# Fitting a nanobody to a helix-turn-helix domain

A surface that mixes oily side chains, exposed backbone and charges poses a chemical problem: a binder must cover the nonpolar parts without stranding polar groups away from water. Here that surface belongs to a helix-turn-helix type 11 domain-containing protein from Actinomycetota.

Target sequence: MHDYRLIGAKEVASKLGVSKGTAYRIIRDLNADMEAEGKKTIPGKVDEGKFMLAYFADLPGRSAGDER

Starting nanobody: QVQLVETGGGLVQAGGSLRLSCATSGFTFKDYIMGWYRQAPGKERELVASIANNGFAKYADSVKGRFTISRDNAKNTISLEMNSLKPDDTAVYYCNIRHIITRRNGNWGQGTQVTVSS

This is the structural model for those sequences.
């Protein structure tokens, strides 16, 4: 299996500049996306790769929807 | 509604500097991740730099140490200070934002052309 790292609300809050409560909401929402993709998740933690892609990678428009 | 307008591009000699600005309206900075992107002819658009509400910034390896992203709440601007420019930095530069809760993006604008001659 590939390497991955889980991060929690403290790290999410620190990277985004949001409250711990908001960070838990973000983690829950990202994990819901992962579960919809058929992946297992751990409450209160999120895959770092998923998090970084969602907020600090090229915007989704680069892959799915450049305006036509 | 969110509006983003890029300015500050131009023609510059290699080794020179430019400062790009992104005029913004229609949103609260703390709710968004902000970023600069670029697209050279024939290439995919790539992230150049992004910045979070608390100042955490991420840079592409190719610009690290040369470019600085910043924001100015008083002027409602997002800036990219570009130093030690190289011909490979030639591209159209775009700013954009992503809402941290909904993850919705702003619309891509026209961008601003940066041309670095050798």
């Amino acid at each position: 299996m590939h390497d991955y790292r889980l991060i929690g609300a403290k790290e999410v809050a620190s990277k985004l500049g949001v409250s711990k409560g908001t960070a838990y909401r973000i983690i829950r929402d990202l994990n819901a996306d992962m579960e919809a993709e058929g992946k297992k998740t751990i409450p209160g933690k999120v895959d770092e790769g998923k998090f970084m892609l969602a907020y600090f990678a090229d915007l989704p428009g680069r892959s799915a929807g450049d305006e036509r | 509604q969110v509006q983003l307008v890029e300015t500050g591009g131009g023609l510059v000699q290699a080794g020179g500097s430019l400062r790009l600005s992104c005029a913004t309206s229609g949103f609260t900075f703390k709710d968004y991740i902000m970023g600069w992107y670029r697209q050279a002819p024939g290439k995919e658009r790539e992230l150049v730099a992004s910045i979070a509400n608390n100042g955490f910034a991420k840079y592409a390896d190719s610009v690290k140490g040369r470019f600085t992203i910043s924001r100015d709440n008083a002027k409602n601007t997002i800036s990219l200070e570009m130093n030690s420019l190289k011909p490979d930095d030639t591209a159209v530069y775009y700013c954009n934002i992503r809402h941290i809760i909904t993850r919705r993006n702003g619309n891509w604008g026209q961008g601003t052309q940066v041309t670095v001659s050798s």

Numbering is sequential along each chain and follows no antibody scheme. Each mutant is compared with the parent sequence, meaning the best design so far. All structures and outcomes are model predictions, untested by experiment.

## CDR3 and its neighboring loops

The first swap is R103F. In CDR3, the binder's R103 lies against target L30 and Y55 and forms a salt bridge with target D33. Predicted binding is much weaker, and the model finds no reliable pose. Phenylalanine offers nonpolar surface but cannot pair with aspartate, which suggests that the charge matters.

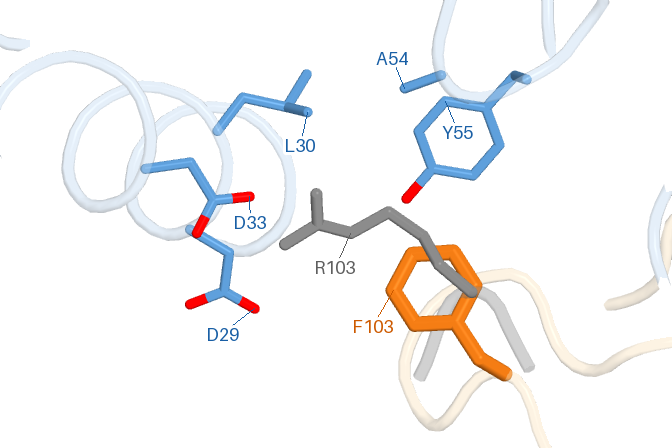
R103F near target L30, D33 and Y55, with the old side chain gray, the new one orange and target residues blue. Only one of the repeated predictions is pictured each time, with dashes for its possible hydrogen bonds; the text follows the consensus of the predictions, so the two can differ.

A52R+R103S changes the same arginine along with A52 in CDR2, which touches target L16 and F56. By the model, this mutant is far less likely to bind, and its placement is uncertain. Serine cannot make the salt bridge, and arginine may crowd the alanine's site; either could be responsible.

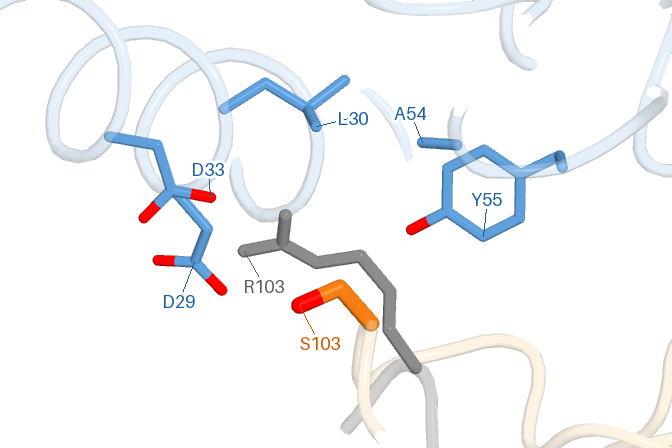
R103S laid onto the parent's pose, near target L30, D33 and Y55.

I33L+F56L+I101S alters three nonpolar contacts. Binder I33, in CDR1, rests on target L16, Y55 and F56; binder F56, in CDR2, on target K15 and F56; and binder I101, in CDR3, on target R25 and I26. The modelled interaction gets weaker. No dependable pose emerges, so poorer packing is only a guess.

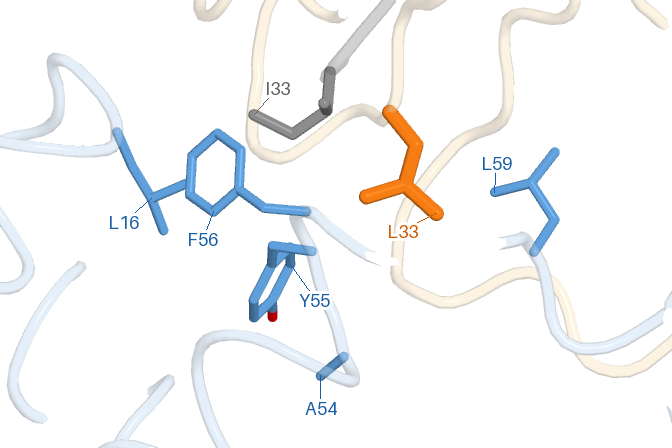
I33L laid onto the parent's pose, near target L16, Y55 and F56.

N54S+R98S+I100W targets residues that make hydrogen bonds. Binder N54 (CDR2) and R98 (CDR3) bond to the backbone of target S14 and A54 respectively, while I100 (CDR3) bonds to target Y55 through its own backbone. The combination is predicted to be very harmful, leaving no credible pose. The serines may fall short of their partners, or tryptophan may be too bulky.

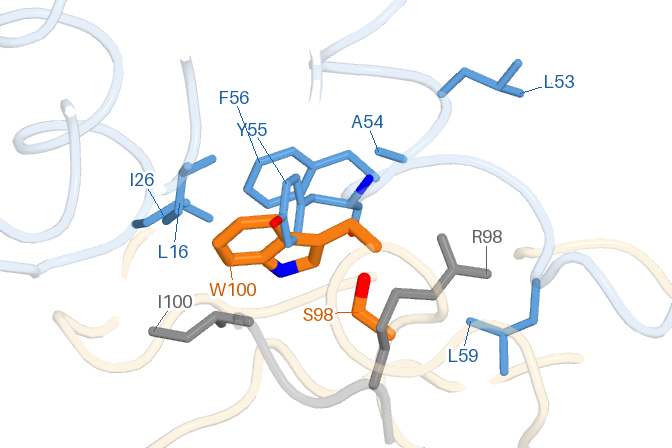
I100W and R98S laid onto the parent's pose, near target A54, Y55 and L59.

F56L+H99N+R103I removes the binder ring beside target K15 and F56, a CDR3 histidine that grazes target Y55, and the partner of target D33. Predicted binding is far weaker, with no settled geometry. Losing the salt bridge is again a plausible cause, though the other swaps may contribute.

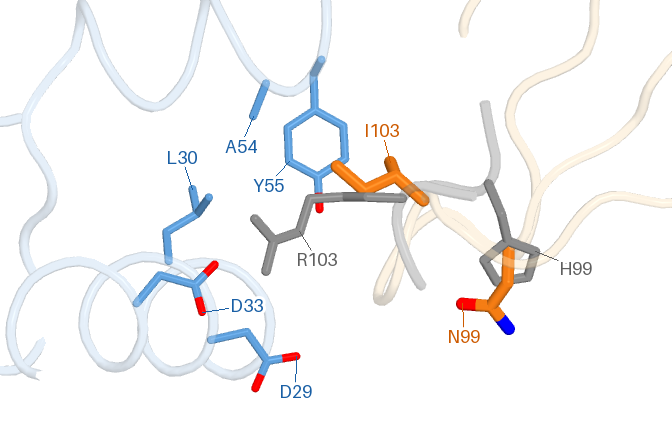
R103I and H99N near target L30, D33 and Y55.

## CDR2 and the target's aromatic patch

K58F replaces a CDR2 lysine that lies along target M52 and F56. The modelled interaction gets stronger, and K58F enters the parent sequence. The new ring keeps both contacts and adds target A57, probably suiting these nonpolar neighbors better than a flexible, charged chain. Among changes elsewhere, binder R98 gains a hydrogen bond to the backbone of target L59, while binder N53 loses one to target G17.

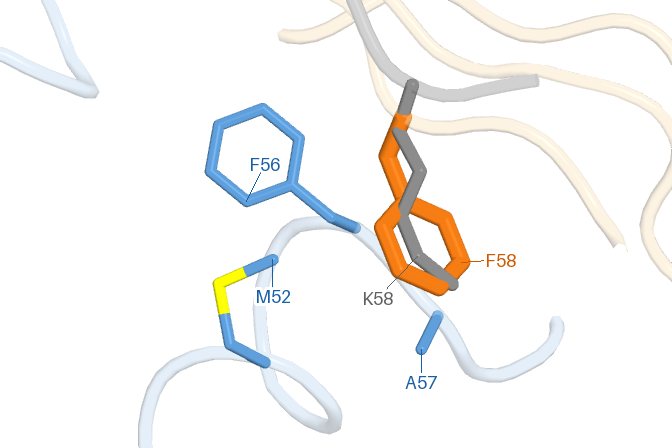
K58F beside target M52, F56 and A57.

In N54W+F56Q+I100W, the outgoing asparagine meets target S14 and G17, the phenylalanine now covers target K15, M52 and F56, and the isoleucine's backbone bonds to target Y55. This mutant is much less likely to bind, by the model, which cannot place it reliably. Glutamine may cover the patch poorly, and the tryptophans may not fit.

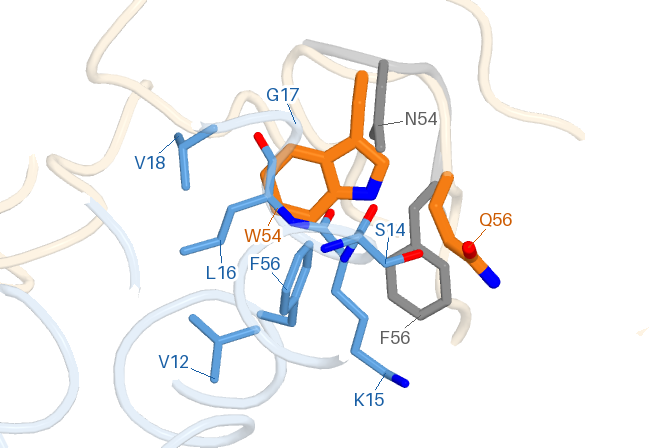
N54W and F56Q laid onto the parent's pose, near target S14, K15, G17 and F56.

Next comes A52S+R98Y+I101Q. Binder A52 touches target L16 and F56, R98 bonds to the target backbone at L53, A54, D58 and L59, and I101 only brushes target T22, R25 and I26. Predicted binding is much weaker. The new serine bonds to the backbone of target K15 and the glutamine to target R25, but the tyrosine keeps only the bond to target A54. The added bonds apparently cannot offset the losses, perhaps chiefly the arginine's network.

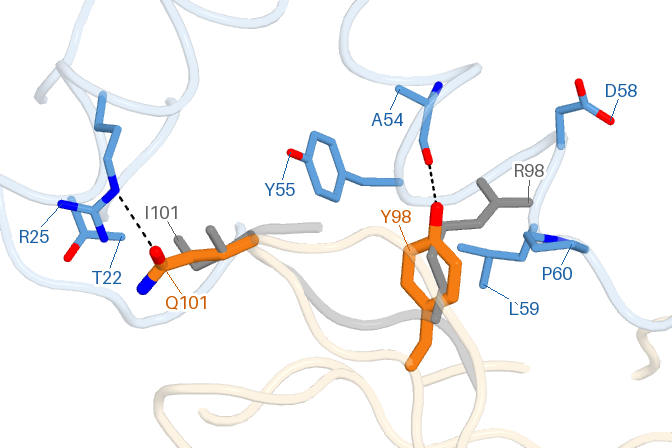
R98Y and I101Q near target R25, A54, Y55 and D58.

F56W+I101V enlarges the ring on target K15, M52 and F56 and shortens the loosely placed CDR3 isoleucine. The pair is predicted to be harmful. Tryptophan keeps the same partners and valine makes only glancing contact, so the contacts do not explain the decline.

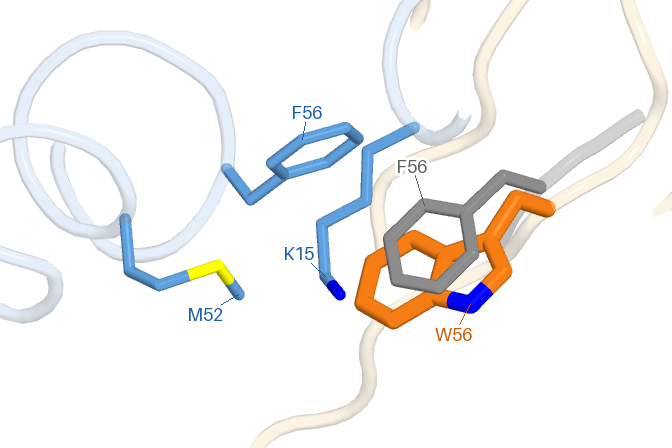
F56W beside target K15, M52 and F56.

## Target backbone and the packing around it

R98H+I100R changes the arginine that bonds along the target's helix end and loop, and the isoleucine bonded to target Y55. The modelled interaction gets much weaker. Histidine now bonds to the backbone of target Y55, and the new arginine to that of target L16 and G17. An arginine elsewhere in CDR3 seems no substitute for R98, although it may also carry its own cost.

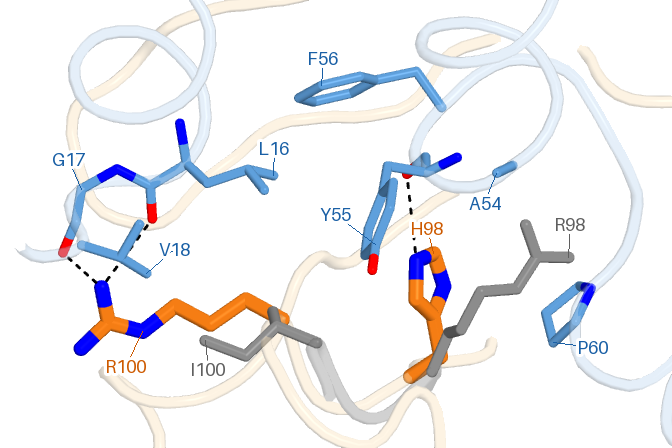
R98H and I100R near target L16, G17 and Y55.

I33V+A52D+R98E alters two binder residues resting on target L16 and F56 and reverses the charge of the backbone-binding arginine. By the model, binding is far less likely, and no trustworthy pose remains. Glutamate cannot donate hydrogen bonds to carbonyls, and aspartate is costly to bury; both could contribute.

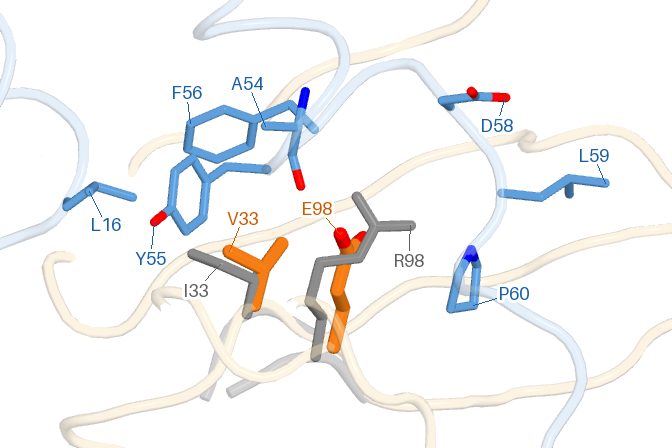
R98E and I33V laid onto the parent's pose, near target A54, Y55, F56 and D58.

A52G alone deletes the methyl group touching target L16 and F56. The swap is predicted to be harmless but brings no clear gain, so the parent sequence stays. Glycine only skims target K15 and F56, while binder N53 regains its bond to the backbone of target G17, possibly compensating.

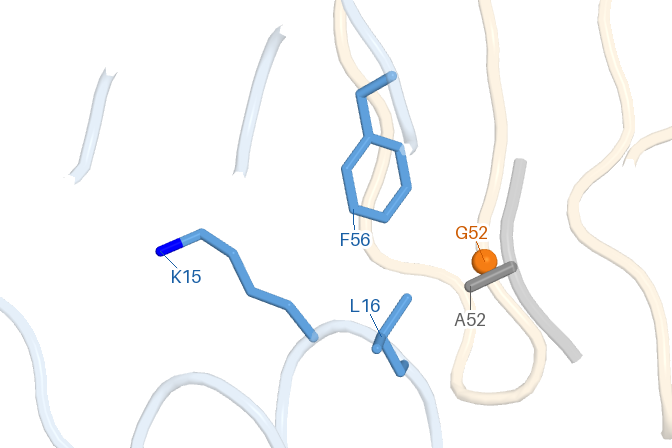
A52G beside target K15, L16 and F56.

F56L now appears by itself, removing the binder ring from target K15, M52 and F56. Predicted binding is far weaker. Leucine hardly reaches target S14 and K15, the nanobody shifts, and its framework residues Y37 and R45 lose contact with target L59. A broad ring here may help to seat the whole binder.

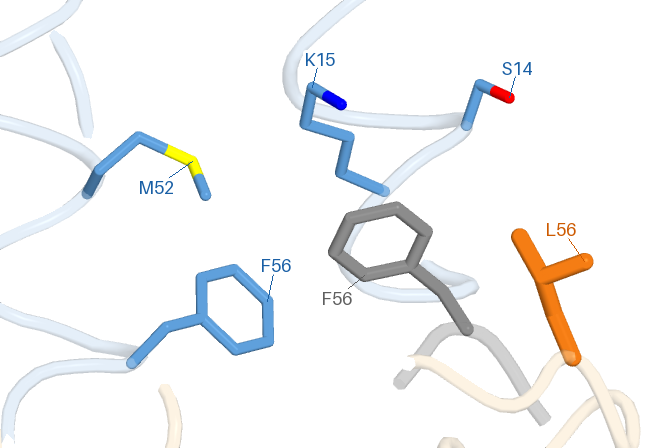
F56L near target S14, K15, M52 and F56.

I101L moves the branch in a side chain that lightly touches target T22, R25 and I26. Predicted binding is essentially unchanged, and the swap is not kept. Leucine sits more fully against target R25 and I26, so extra contact on this helix seems to be worth little.

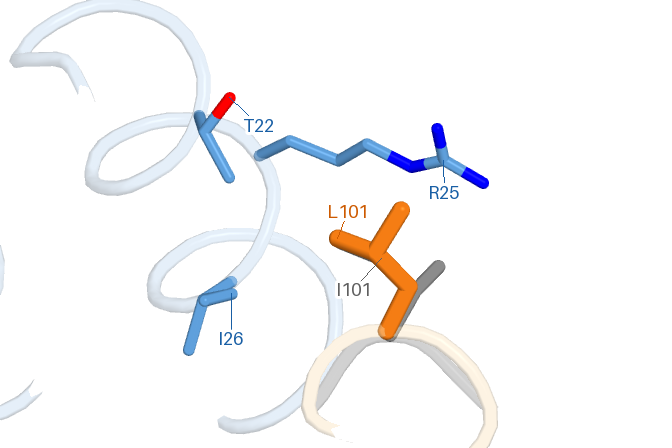
I101L beside target T22, R25 and I26.

## CDR1, the target's acidic loop and CDR2

I33G strips away the CDR1 side chain that contacts target L16, Y55 and F56. This is predicted to be very harmful, and the model no longer settles on a pose. Glycine probably leaves a gap in the nonpolar center and may loosen the loop.

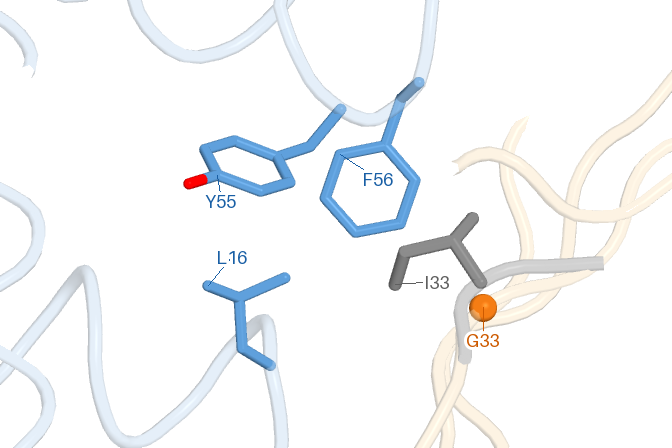
I33G laid onto the parent's pose, near target L16, Y55 and F56.

I33V+N105R trims that isoleucine by one carbon and replaces a CDR3 asparagine lying on target P60 and G61. The mutant is more likely to bind, by the model, and both swaps join the parent sequence. Valine retains target Y55 and F56, while arginine forms salt bridges with target D58 and D66. Binder Y37 also gains a hydrogen bond to target D58, as framework contacts with target L59 fall away. Charge pairing is a plausible reason, but neither swap is tested alone.

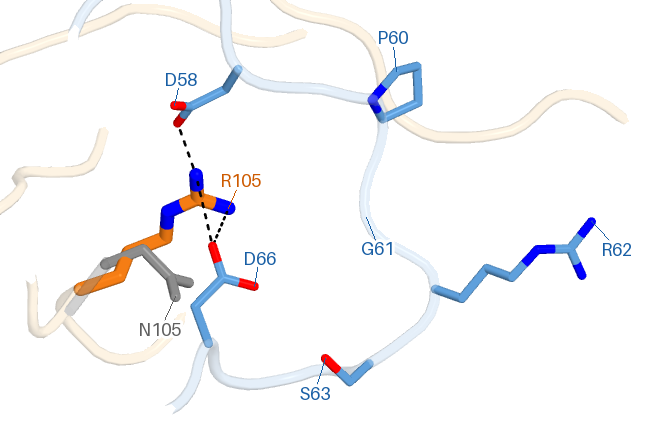
N105R near target D58, P60, G61 and D66.

F56L+R105Y exchanges the ring on target K15 and F56 and the arginine paired with target D58 and D66. The modelled interaction gets far weaker, with no convincing pose. F56L was already very harmful alone in the model, so the cost of losing the salt bridges cannot be separated out.

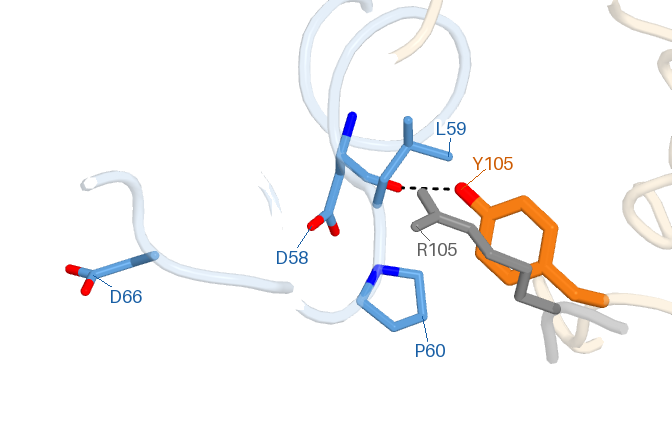
R105Y near target D58, P60 and D66.

V33N+I100F+R105T changes the valine on target Y55 and F56, the isoleucine now touching target V18, and the same arginine. Predicted binding is much weaker. Asparagine bonds to the backbone of target Y55, phenylalanine lies on target L16 and V18, and threonine meets target P60. The lost salt bridges and lost nonpolar cover from CDR1 probably outweigh these additions.

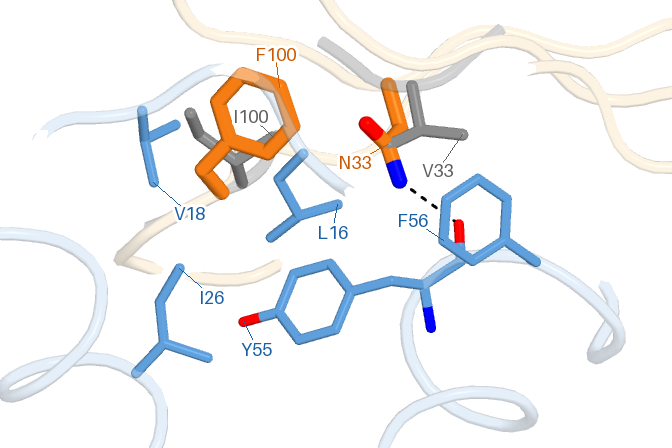
I100F and V33N near target L16, V18, Y55 and F56.

A52G+N53V+F56Y lies wholly within CDR2. The alanine touches target L16 and F56, the asparagine grazes target L16 and G17, and the phenylalanine rests on target K15 and F56. Together the swaps are predicted to be helpful, and all are kept. Valine lies against target L16 and G17, with a hydrogen bond between its backbone and that of L16. Tyrosine preserves the ring contacts and adds target M52, while glycine makes little contact. The loop may fit more snugly, though no single swap can take the credit.

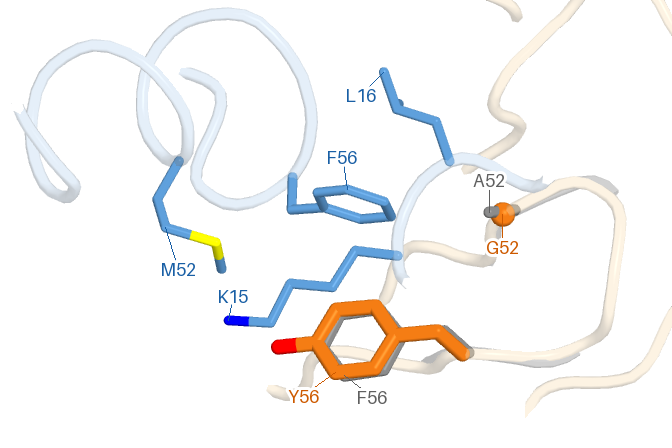
F56Y and A52G beside target K15, L16, M52 and F56.

## What this target wants from a binder

The best design overall carries I33V+A52G+N53V+F56Y+K58F+N105R. Its predicted binding is much stronger than that of the starting nanobody, and its interface is modelled with confidence.

Final sequence: QVQLVETGGGLVQAGGSLRLSCATSGFTFKDYVMGWYRQAPGKERELVASIGVNGYAFYADSVKGRFTISRDNAKNTISLEMNSLKPDDTAVYYCNIRHIITRRRGNWGQGTQVTVSS

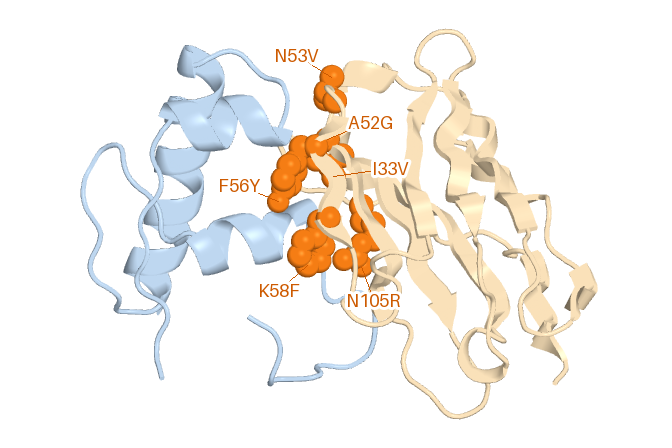
The final complex, with the target pale blue, the binder pale orange and side chains that differ from the start as orange spheres.

The predictions favor nonpolar cover over target L16, M52, Y55 and F56. On the binder, that means valine or isoleucine at 33, phenylalanine or tyrosine at 56, and phenylalanine at 58. Position 52 does best as alanine or glycine, and valine suits 53 in the combination tried.

Around that center, the model favors three binder arginines: R98 for the target backbone near A54, R103 for target D33, and R105 for the acidic loop around target D58. Only R103 is tested by a single swap, so the case for the others is less direct. Isoleucine remains the preferred residue at binder position 100, beside target Y55, while 101 accepts isoleucine or leucine.

The predictions argue against emptying binder position 33, removing the ring at 56 or giving up the arginines. Mutants with polar residues at 52 or bulkier ones at 100 also fare poorly, though always alongside other swaps. In these models, new hydrogen bonds do not rescue a design that has lost its central packing or its arginine contacts.